# Nanobody design against RsfS

The target was the bacterial ribosomal silencing factor RsfS.

Target sequence: MNIDKLAQAIEVLTDMKARDGKIIEVGPYCSYADYFVVVSATSTVHAQAMSSALRSLANGSANPEGYNTGQWILNDLGDIVVHIFLQETRSYYQFDKLWSHAPTVAIDFTPGQHQDIHKQVLSM

Starting nanobody, numbered sequentially along the chain: QVQLVETGGGLVQPGGSLRLSCTASGFNYDTSIVTWYRQAPGKQRELVAVILLKYNMTNYTDSVRGRFTISRDNTKNMVYLQMNSLKPEDTAVYYCNVPFGESWGQGTQVTVSS

Co-folded model of the target and the binder:
Amino acid sequence: MNIDKLAQAIEVLTDMKARDGKIIEVGPYCSYADYFVVVSATSTVHAQAMSSALRSLANGSANPEGYNTGQWILNDLGDIVVHIFLQETRSYYQFDKLWSHAPTVAIDFTPGQHQDIHKQVLSM
Amino acid sequence: QVQLVETGGGLVQPGGSLRLSCTASGFNYDTSIVTWYRQAPGKQRELVAVILLKYNMTNYTDSVRGRFTISRDNTKNMVYLQMNSLKPEDTAVYYCNVPFGESWGQGTQVTVSS
């Protein structure tokens, strides 16, 4: 688990004004990732901009799946996968309901706020 | 462009089992996510299960957890939904979908009645 990368990703998303963020512990269900980070964007351009801002943290050089539509972009950071949804698309596919049994932590996107991600993740 | 086709539906008694198949019609079936939805008459389409293929990861809506299993055979570009311990409330048309795609198939009817 790379908690520094998780904190860095959340800082980028905070700076990019992401909305409705959650950290989901998926490790019990998946051997390839420990956490999902799920956020909403206000437009397809906003979703694409957030995805582009995460590229320095990404595993590999491939374009993120879903980037061209901007409706649901998967950003593979290794142990962490960032799901960026257009707000309407997130509701349509009911993504959050799939994880109702998994431990989750809401992300505080208040500018200048220093959420203790390590402590919150450990208490999940 | 990938077209997904659902098969395997039928009539079963309560407690019975069915296996649904979701078949890709193109060899560029390389999506990371496949979902199953169902729609009963007069109701909204509801989520059933998801497989995130890149991450070998599955999850389910609460009403089917422990009874349904989604899986993939990569050699055949097929995704399955194994449905065990079927109940009358599972009666619906079942659809597979790729969330990044824009089309739904015709679905496959599952009817659970005594």

Every structure and binding outcome here was computed rather than measured.

## M57L and N59T

The M57L/N59T candidate showed essentially unchanged predicted binding. In CDR2, M57 had rested against target V26, C30, F36 and W99; leucine kept C30 and F36 but traded the others for Y29. T59 preserved the hydrogen bond to the backbone of target L98 while losing touch with W99. The starting sequence remained the working design.

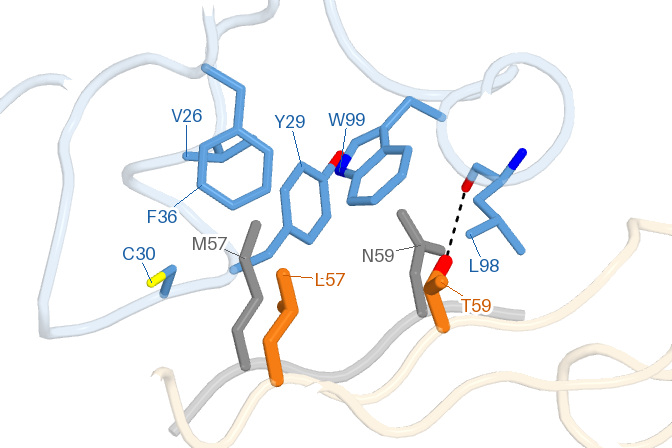
M57L and N59T near target V26, Y29, C30, F36, L98 and W99, with old side chains gray, new ones orange and target residues blue. Throughout, dashed lines are the polar contacts of just the one model drawn; a bond that most other predictions lack is treated as absent in the text.

## I33V

Against the working design, I33V was predicted to leave binding about the same. The shorter CDR1 side chain still met target W72 but no longer reached L74, suggesting that this contact was dispensable here. Valine was not adopted.

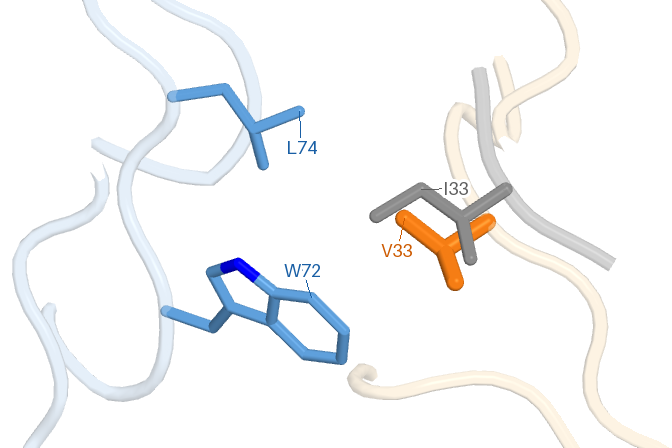
I33V beside target W72 and L74.

## Y55L

The Y55L candidate was modelled to bind about as well as the working design. In CDR2, tyrosine had lain against target Y32 and V81, whereas leucine touched only V81. The aromatic ring apparently added little, and the mutation was set aside.

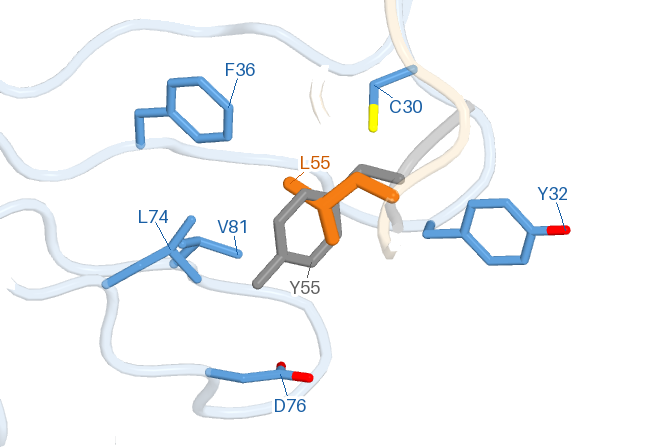
Y55L with nearby target residues, including Y32 and V81.

## S32I

With S32I, predicted engagement with the target remained steady. Removing this CDR1 hydroxyl cost a side-chain hydrogen bond to target E65, although the backbone bond survived. Binder N97 gained a hydrogen bond to target Y93, possibly compensating. Serine stayed.

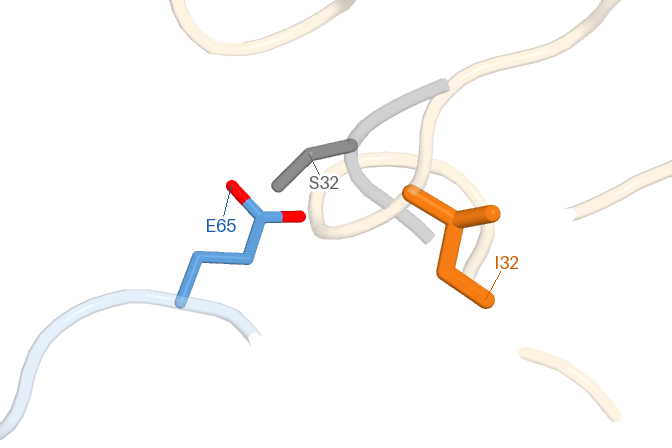
S32I near target E65, with the old binder laid onto the new pose.

## Y55I and N59W

The Y55I/N59W candidate showed reduced predicted binding and was dropped. It had no reliable pose, so the fate of the CDR2 contacts with target Y32, V81, L98 and W99 was unclear. Tryptophan may have been too bulky where N59 bonded to the target backbone, but neither mutation was tested alone.

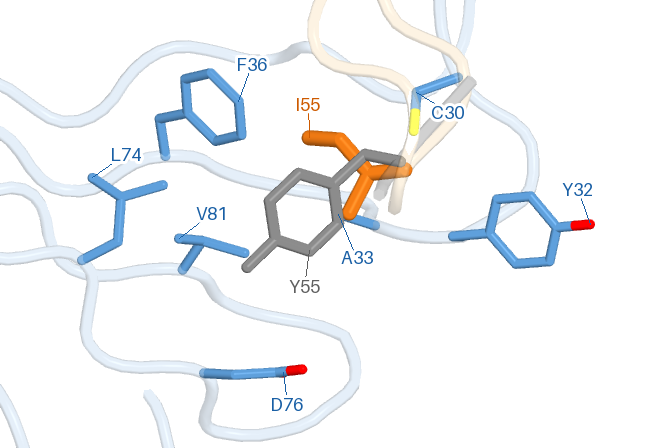
Y55I near target Y32 and V81, with the variant laid onto the earlier design's pose.

## Y55G

Y55G was predicted to make the nanobody a better binder. Glycine gave up the contacts with target Y32 and V81 and formed no lasting ones of its own. The gains appeared in the framework, where R45 hydrogen-bonded to target Y92 and, through its backbone, to Q94, while W104 settled against target Y93. Glycine's backbone freedom may have eased the CDR2 turn and let the nanobody seat differently. This became the working design.

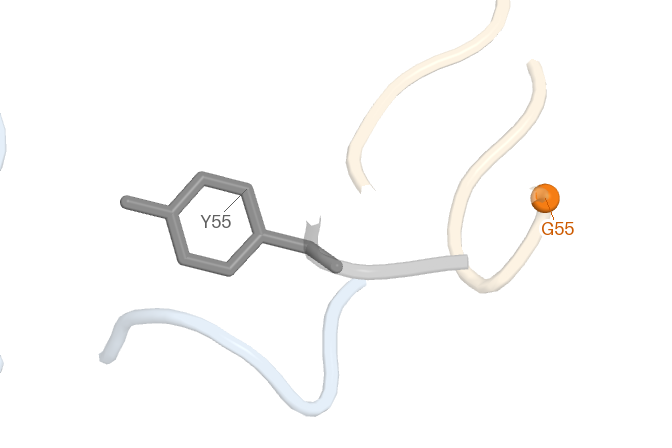
Y55G with the old binder laid onto the new pose and no target residue close enough to draw.

## T31I and N97D

The T31I/N97D candidate was modelled to bind about as well as the Y55G design. In CDR1, isoleucine could not replace threonine's hydrogen bond to target E65, while D97 in CDR3 still bonded to target Y93. Binder Y37, D62 and W104 also lost hydrogen bonds, so the contacts did not explain the even result. Neither mutation was kept.

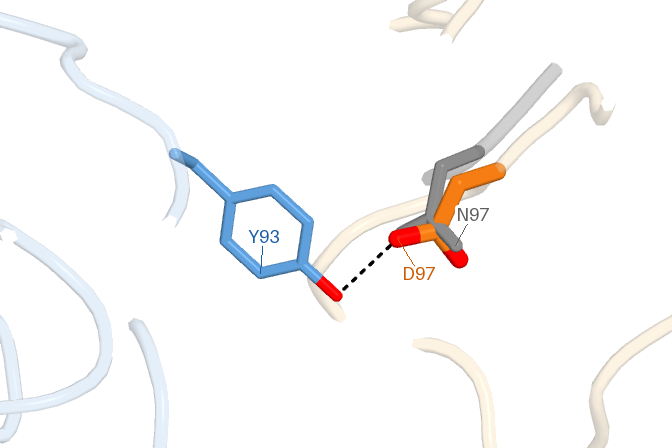
N97D beside target Y93.

## L52S

With L52S, predicted engagement fell sharply. This CDR2 leucine only grazed target F36 in the working design, yet the small, polar serine left no dependable pose. Leucine's hydrophobic bulk may have filled space or supported the loop in ways that its light contact did not reveal. It was retained.

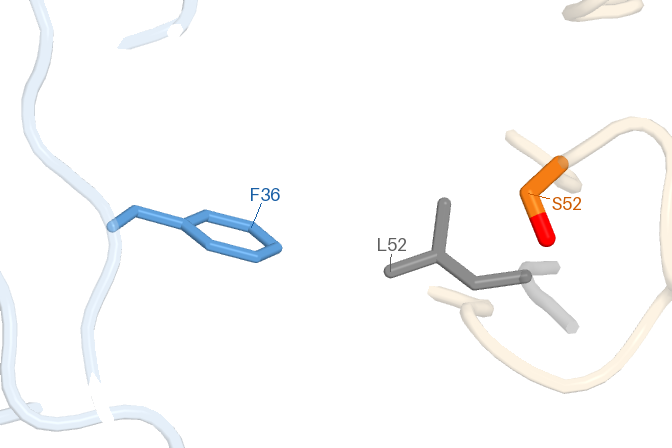
L52S near target F36.

## L52H and N97E

The L52H/N97E candidate showed weaker predicted binding and was discarded. Histidine put a polar ring near target F36, and glutamate added length and charge where N97 had bonded to target Y93. Either could have been unfavorable, and no trustworthy pose emerged to show which.

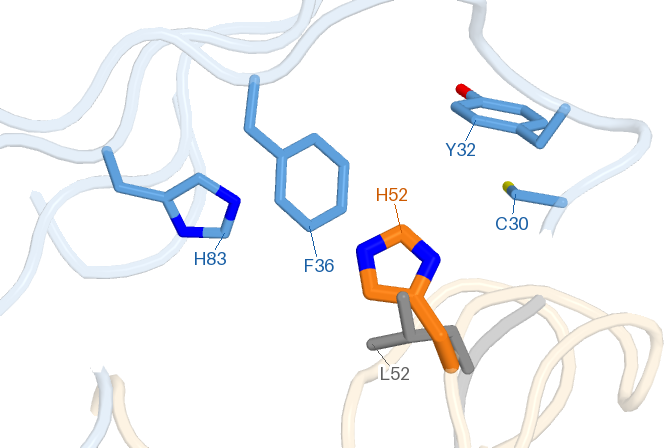
L52H near target C30, Y32, F36 and H83, with the variant laid onto the earlier design's pose.

## T31N

T31N was predicted to leave binding much as it was. Asparagine only brushed target E65, where threonine had made a hydrogen bond, and neighboring binder S32 lost a bond to the same glutamate. As with isoleucine, the bond from position 31 seemed expendable. The working design did not change.

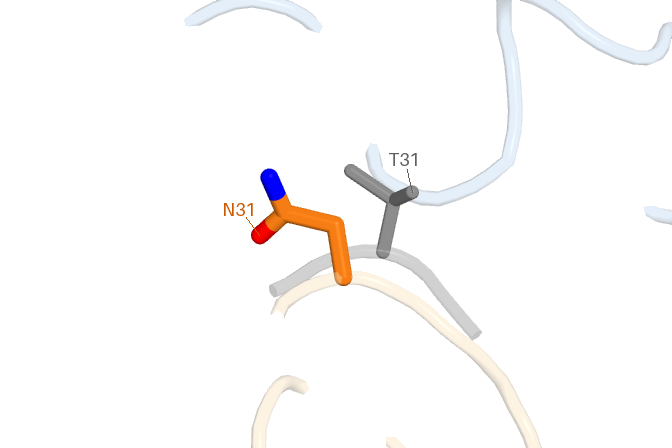
T31N with the old binder laid onto the new pose and no target residue near enough to show.

## E102P

The E102P candidate was expected to bind about equally well. This CDR3 glutamate had scarcely reached target T69, and proline made no consistent contact, as might be expected at a peripheral position. Proline was not carried forward.

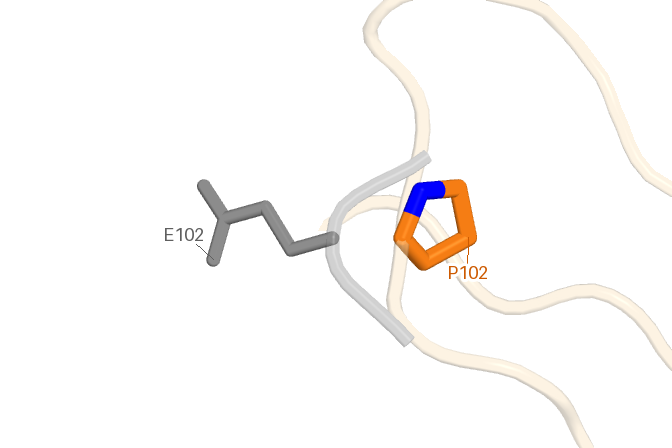
E102P with the old binder laid onto the new pose and no target residue within drawing range.

## F100S

With F100S, predicted engagement strengthened. The CDR3 phenylalanine had pressed against target E65 and G66, whereas serine only skimmed these and T69. Binder P99 now met target E65 and binder I33 reached target F95, although R45 and W104 each lost a hydrogen bond. A small polar residue probably suited this acidic target loop better and let its neighbors approach. F100S joined Y55G in the working design.

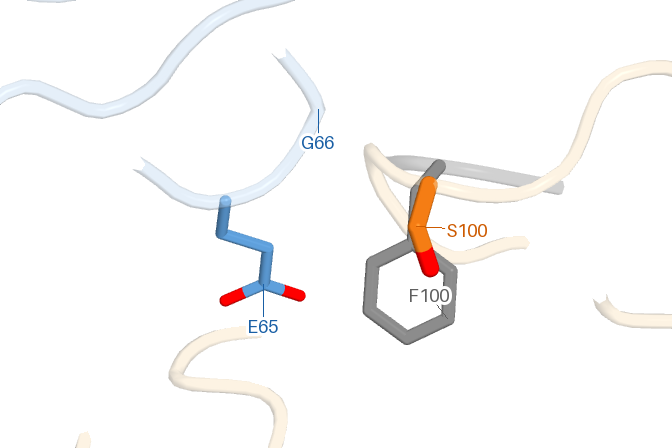
F100S beside target E65 and G66.

## I33V and P99M

The I33V/P99M candidate showed reduced predicted binding and was not kept. Valine held on to target W72 but lost L74 and F95. In CDR3, methionine preserved proline's contacts with target E65 and W72 and added L74. I33V had been neutral earlier, which cast suspicion on P99M, but that test preceded the F95 contact.

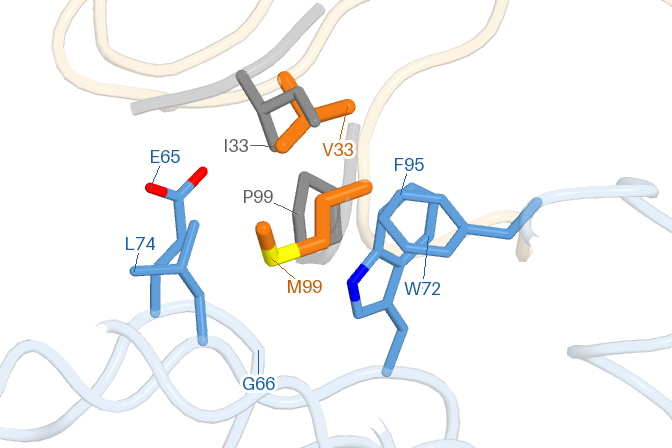
I33V and P99M among target E65, G66, W72, L74 and F95.

## P99I

P99I was predicted to make the nanobody a poorer binder. Like methionine, isoleucine added target L74 to the E65 and W72 contacts, while binder I33 lost target F95. The extra reach did not help, perhaps because proline's compact ring held CDR3 in a useful shape. Proline stayed.

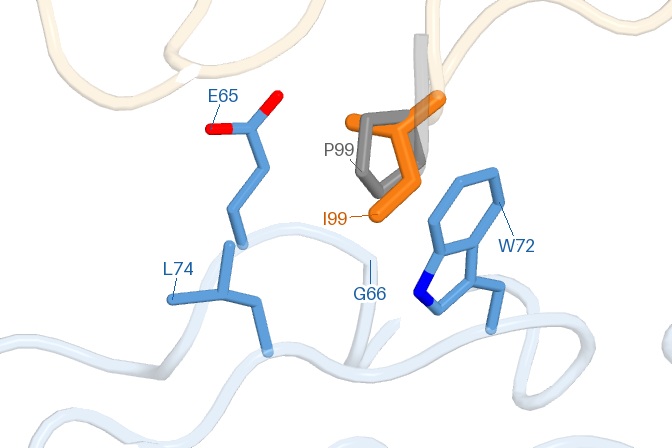
P99I near target E65, G66, W72 and L74.

## L52R and S100H

The L52R/S100H candidate was modelled to bind far worse and was rejected. Arginine left target F36 for a salt bridge with E65 and a contact with L74, while histidine leaned on target T69. The pose shifted, separating binder I33 from target F95 and binder M57 from target Y29 and W99. The new polar contacts apparently could not offset this lost packing, though neither mutation could be singled out.

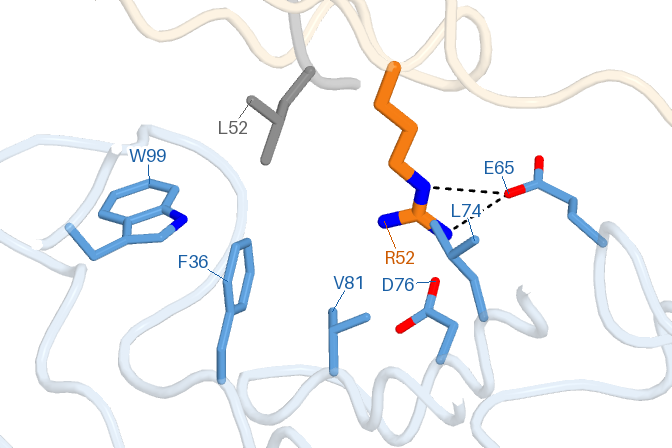
L52R with surrounding target residues, including F36, E65 and L74.

## L52Y

With L52Y, predicted engagement held steady. Tyrosine kept target F36 and extended to the aromatic Y32 and F95. Meanwhile, binder I33 lost F95, M57 lost target Y29, and N97 lost its bond to target Y93. The ring seemed to fit, with gains and losses roughly cancelling, and the working design kept leucine.

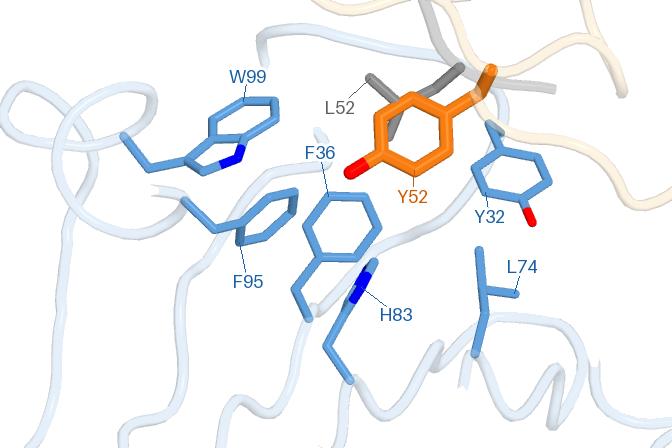
L52Y among target Y32, F36, L74, H83, F95 and W99.

## P99Y

The P99Y candidate showed greatly reduced predicted binding and yielded no credible pose. A large aromatic side chain probably overfilled the space beside target E65 and W72, besides removing proline's backbone constraint. Proline was again retained.

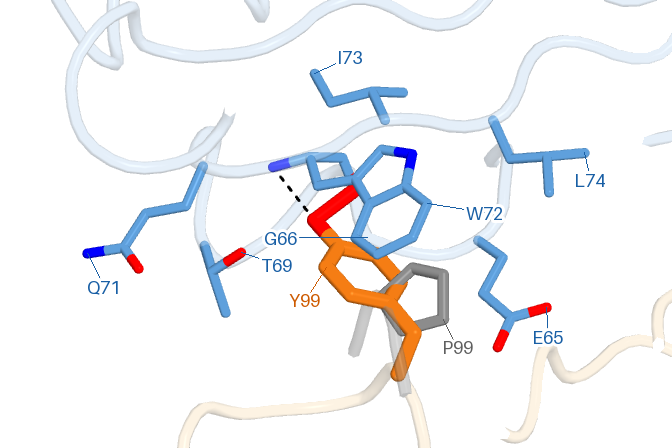
P99Y near target E65, G66, T69, W72 and L74.

## L52P

L52P was predicted to make the nanobody a much poorer binder. Proline lost target F36 and made only glancing contact with E65 and L74. In the shifted pose, binder I33 left target F95 and binder P99 left E65. Proline is short and lacks a backbone NH, so it may have both underfilled the site and distorted CDR2. It was not adopted.

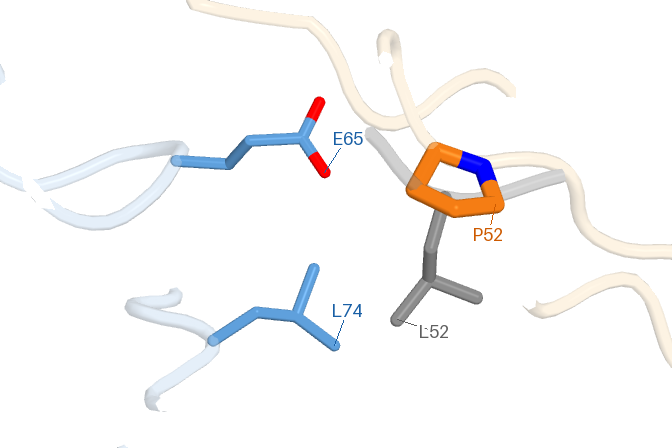
L52P near target E65 and L74, with the old binder laid onto the new pose.

## I33T and L52Y

The I33T/L52Y candidate was modelled to bind far better and became the working design. Threonine kept target W72, gave up L74 and F95, and hydrogen-bonded to E65 through both side chain and backbone. Tyrosine now lay against target F36, W72, L74, H83 and W99, where leucine had met only F36. Framework Q44 and R45 also gained contacts with target Y92 and Y93, respectively.

Because L52Y alone had been neutral, the gain depended on adding I33T. The smaller threonine may have made room for the ring while supplying a polar partner for E65. I33T was never tested alone, so its effect without tyrosine remained unknown.

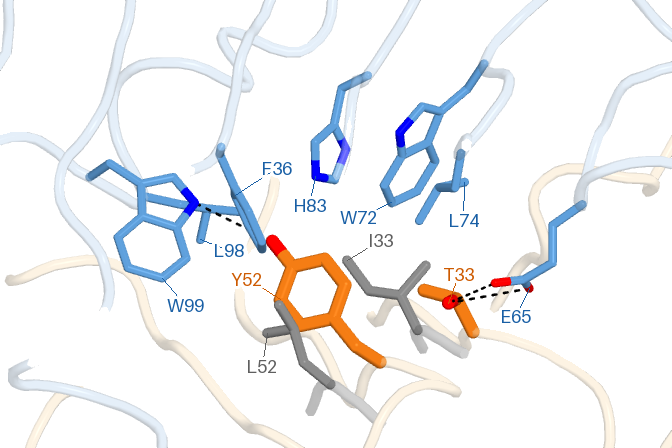
I33T and L52Y among target F36, E65, W72, L74, H83, L98 and W99.

## The resulting design

The best design overall carried I33T, L52Y, Y55G and F100S. It had a confidently modelled interface and was predicted to bind far better than the starting nanobody.

Final sequence: QVQLVETGGGLVQPGGSLRLSCTASGFNYDTSTVTWYRQAPGKQRELVAVIYLKGNMTNYTDSVRGRFTISRDNTKNMVYLQMNSLKPEDTAVYYCNVPSGESWGQGTQVTVSS

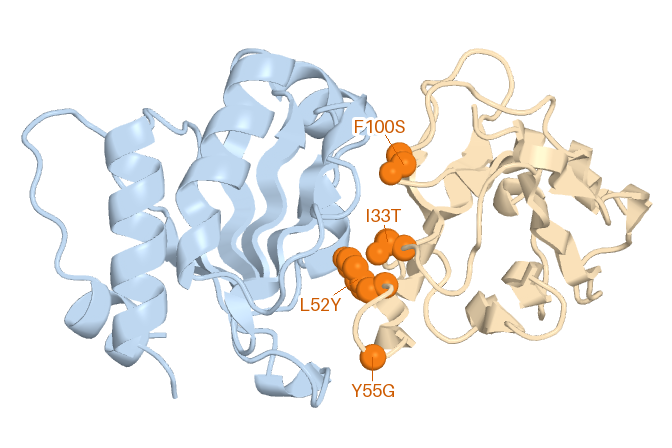
The final complex, with the target pale blue, the binder pale orange and side chains that differ from the start as orange spheres.

## What the predictions favor

The predictions favored covering the target's largely hydrophobic patch around F36, W72, L74 and W99, best achieved with binder Y52 paired with T33. Target E65 was served by hydroxyl groups at binder positions 32 and 33. Compact P99 suited the space beside target W72, and a small polar residue suited binder position 100, where serine ultimately bonded to target G66 and N68. Glycine was preferred at binder position 55.

Around this center, binder K54 formed a salt bridge with target D76, M57 covered target C30, F36 and W99, and N59 bonded to the backbone of target L98. Framework Y37, Q44, R45, L47 and W104 lined the helical target residues Y92, Y93, F95 and L98. Most of these supporting positions were never varied.

The predictions argued against serine or proline at binder position 52 and against larger replacements for P99. Histidine or arginine at 52 and tryptophan at 59 also fared poorly, though only in paired mutations. An added contact, even a salt bridge, did not by itself improve predicted binding.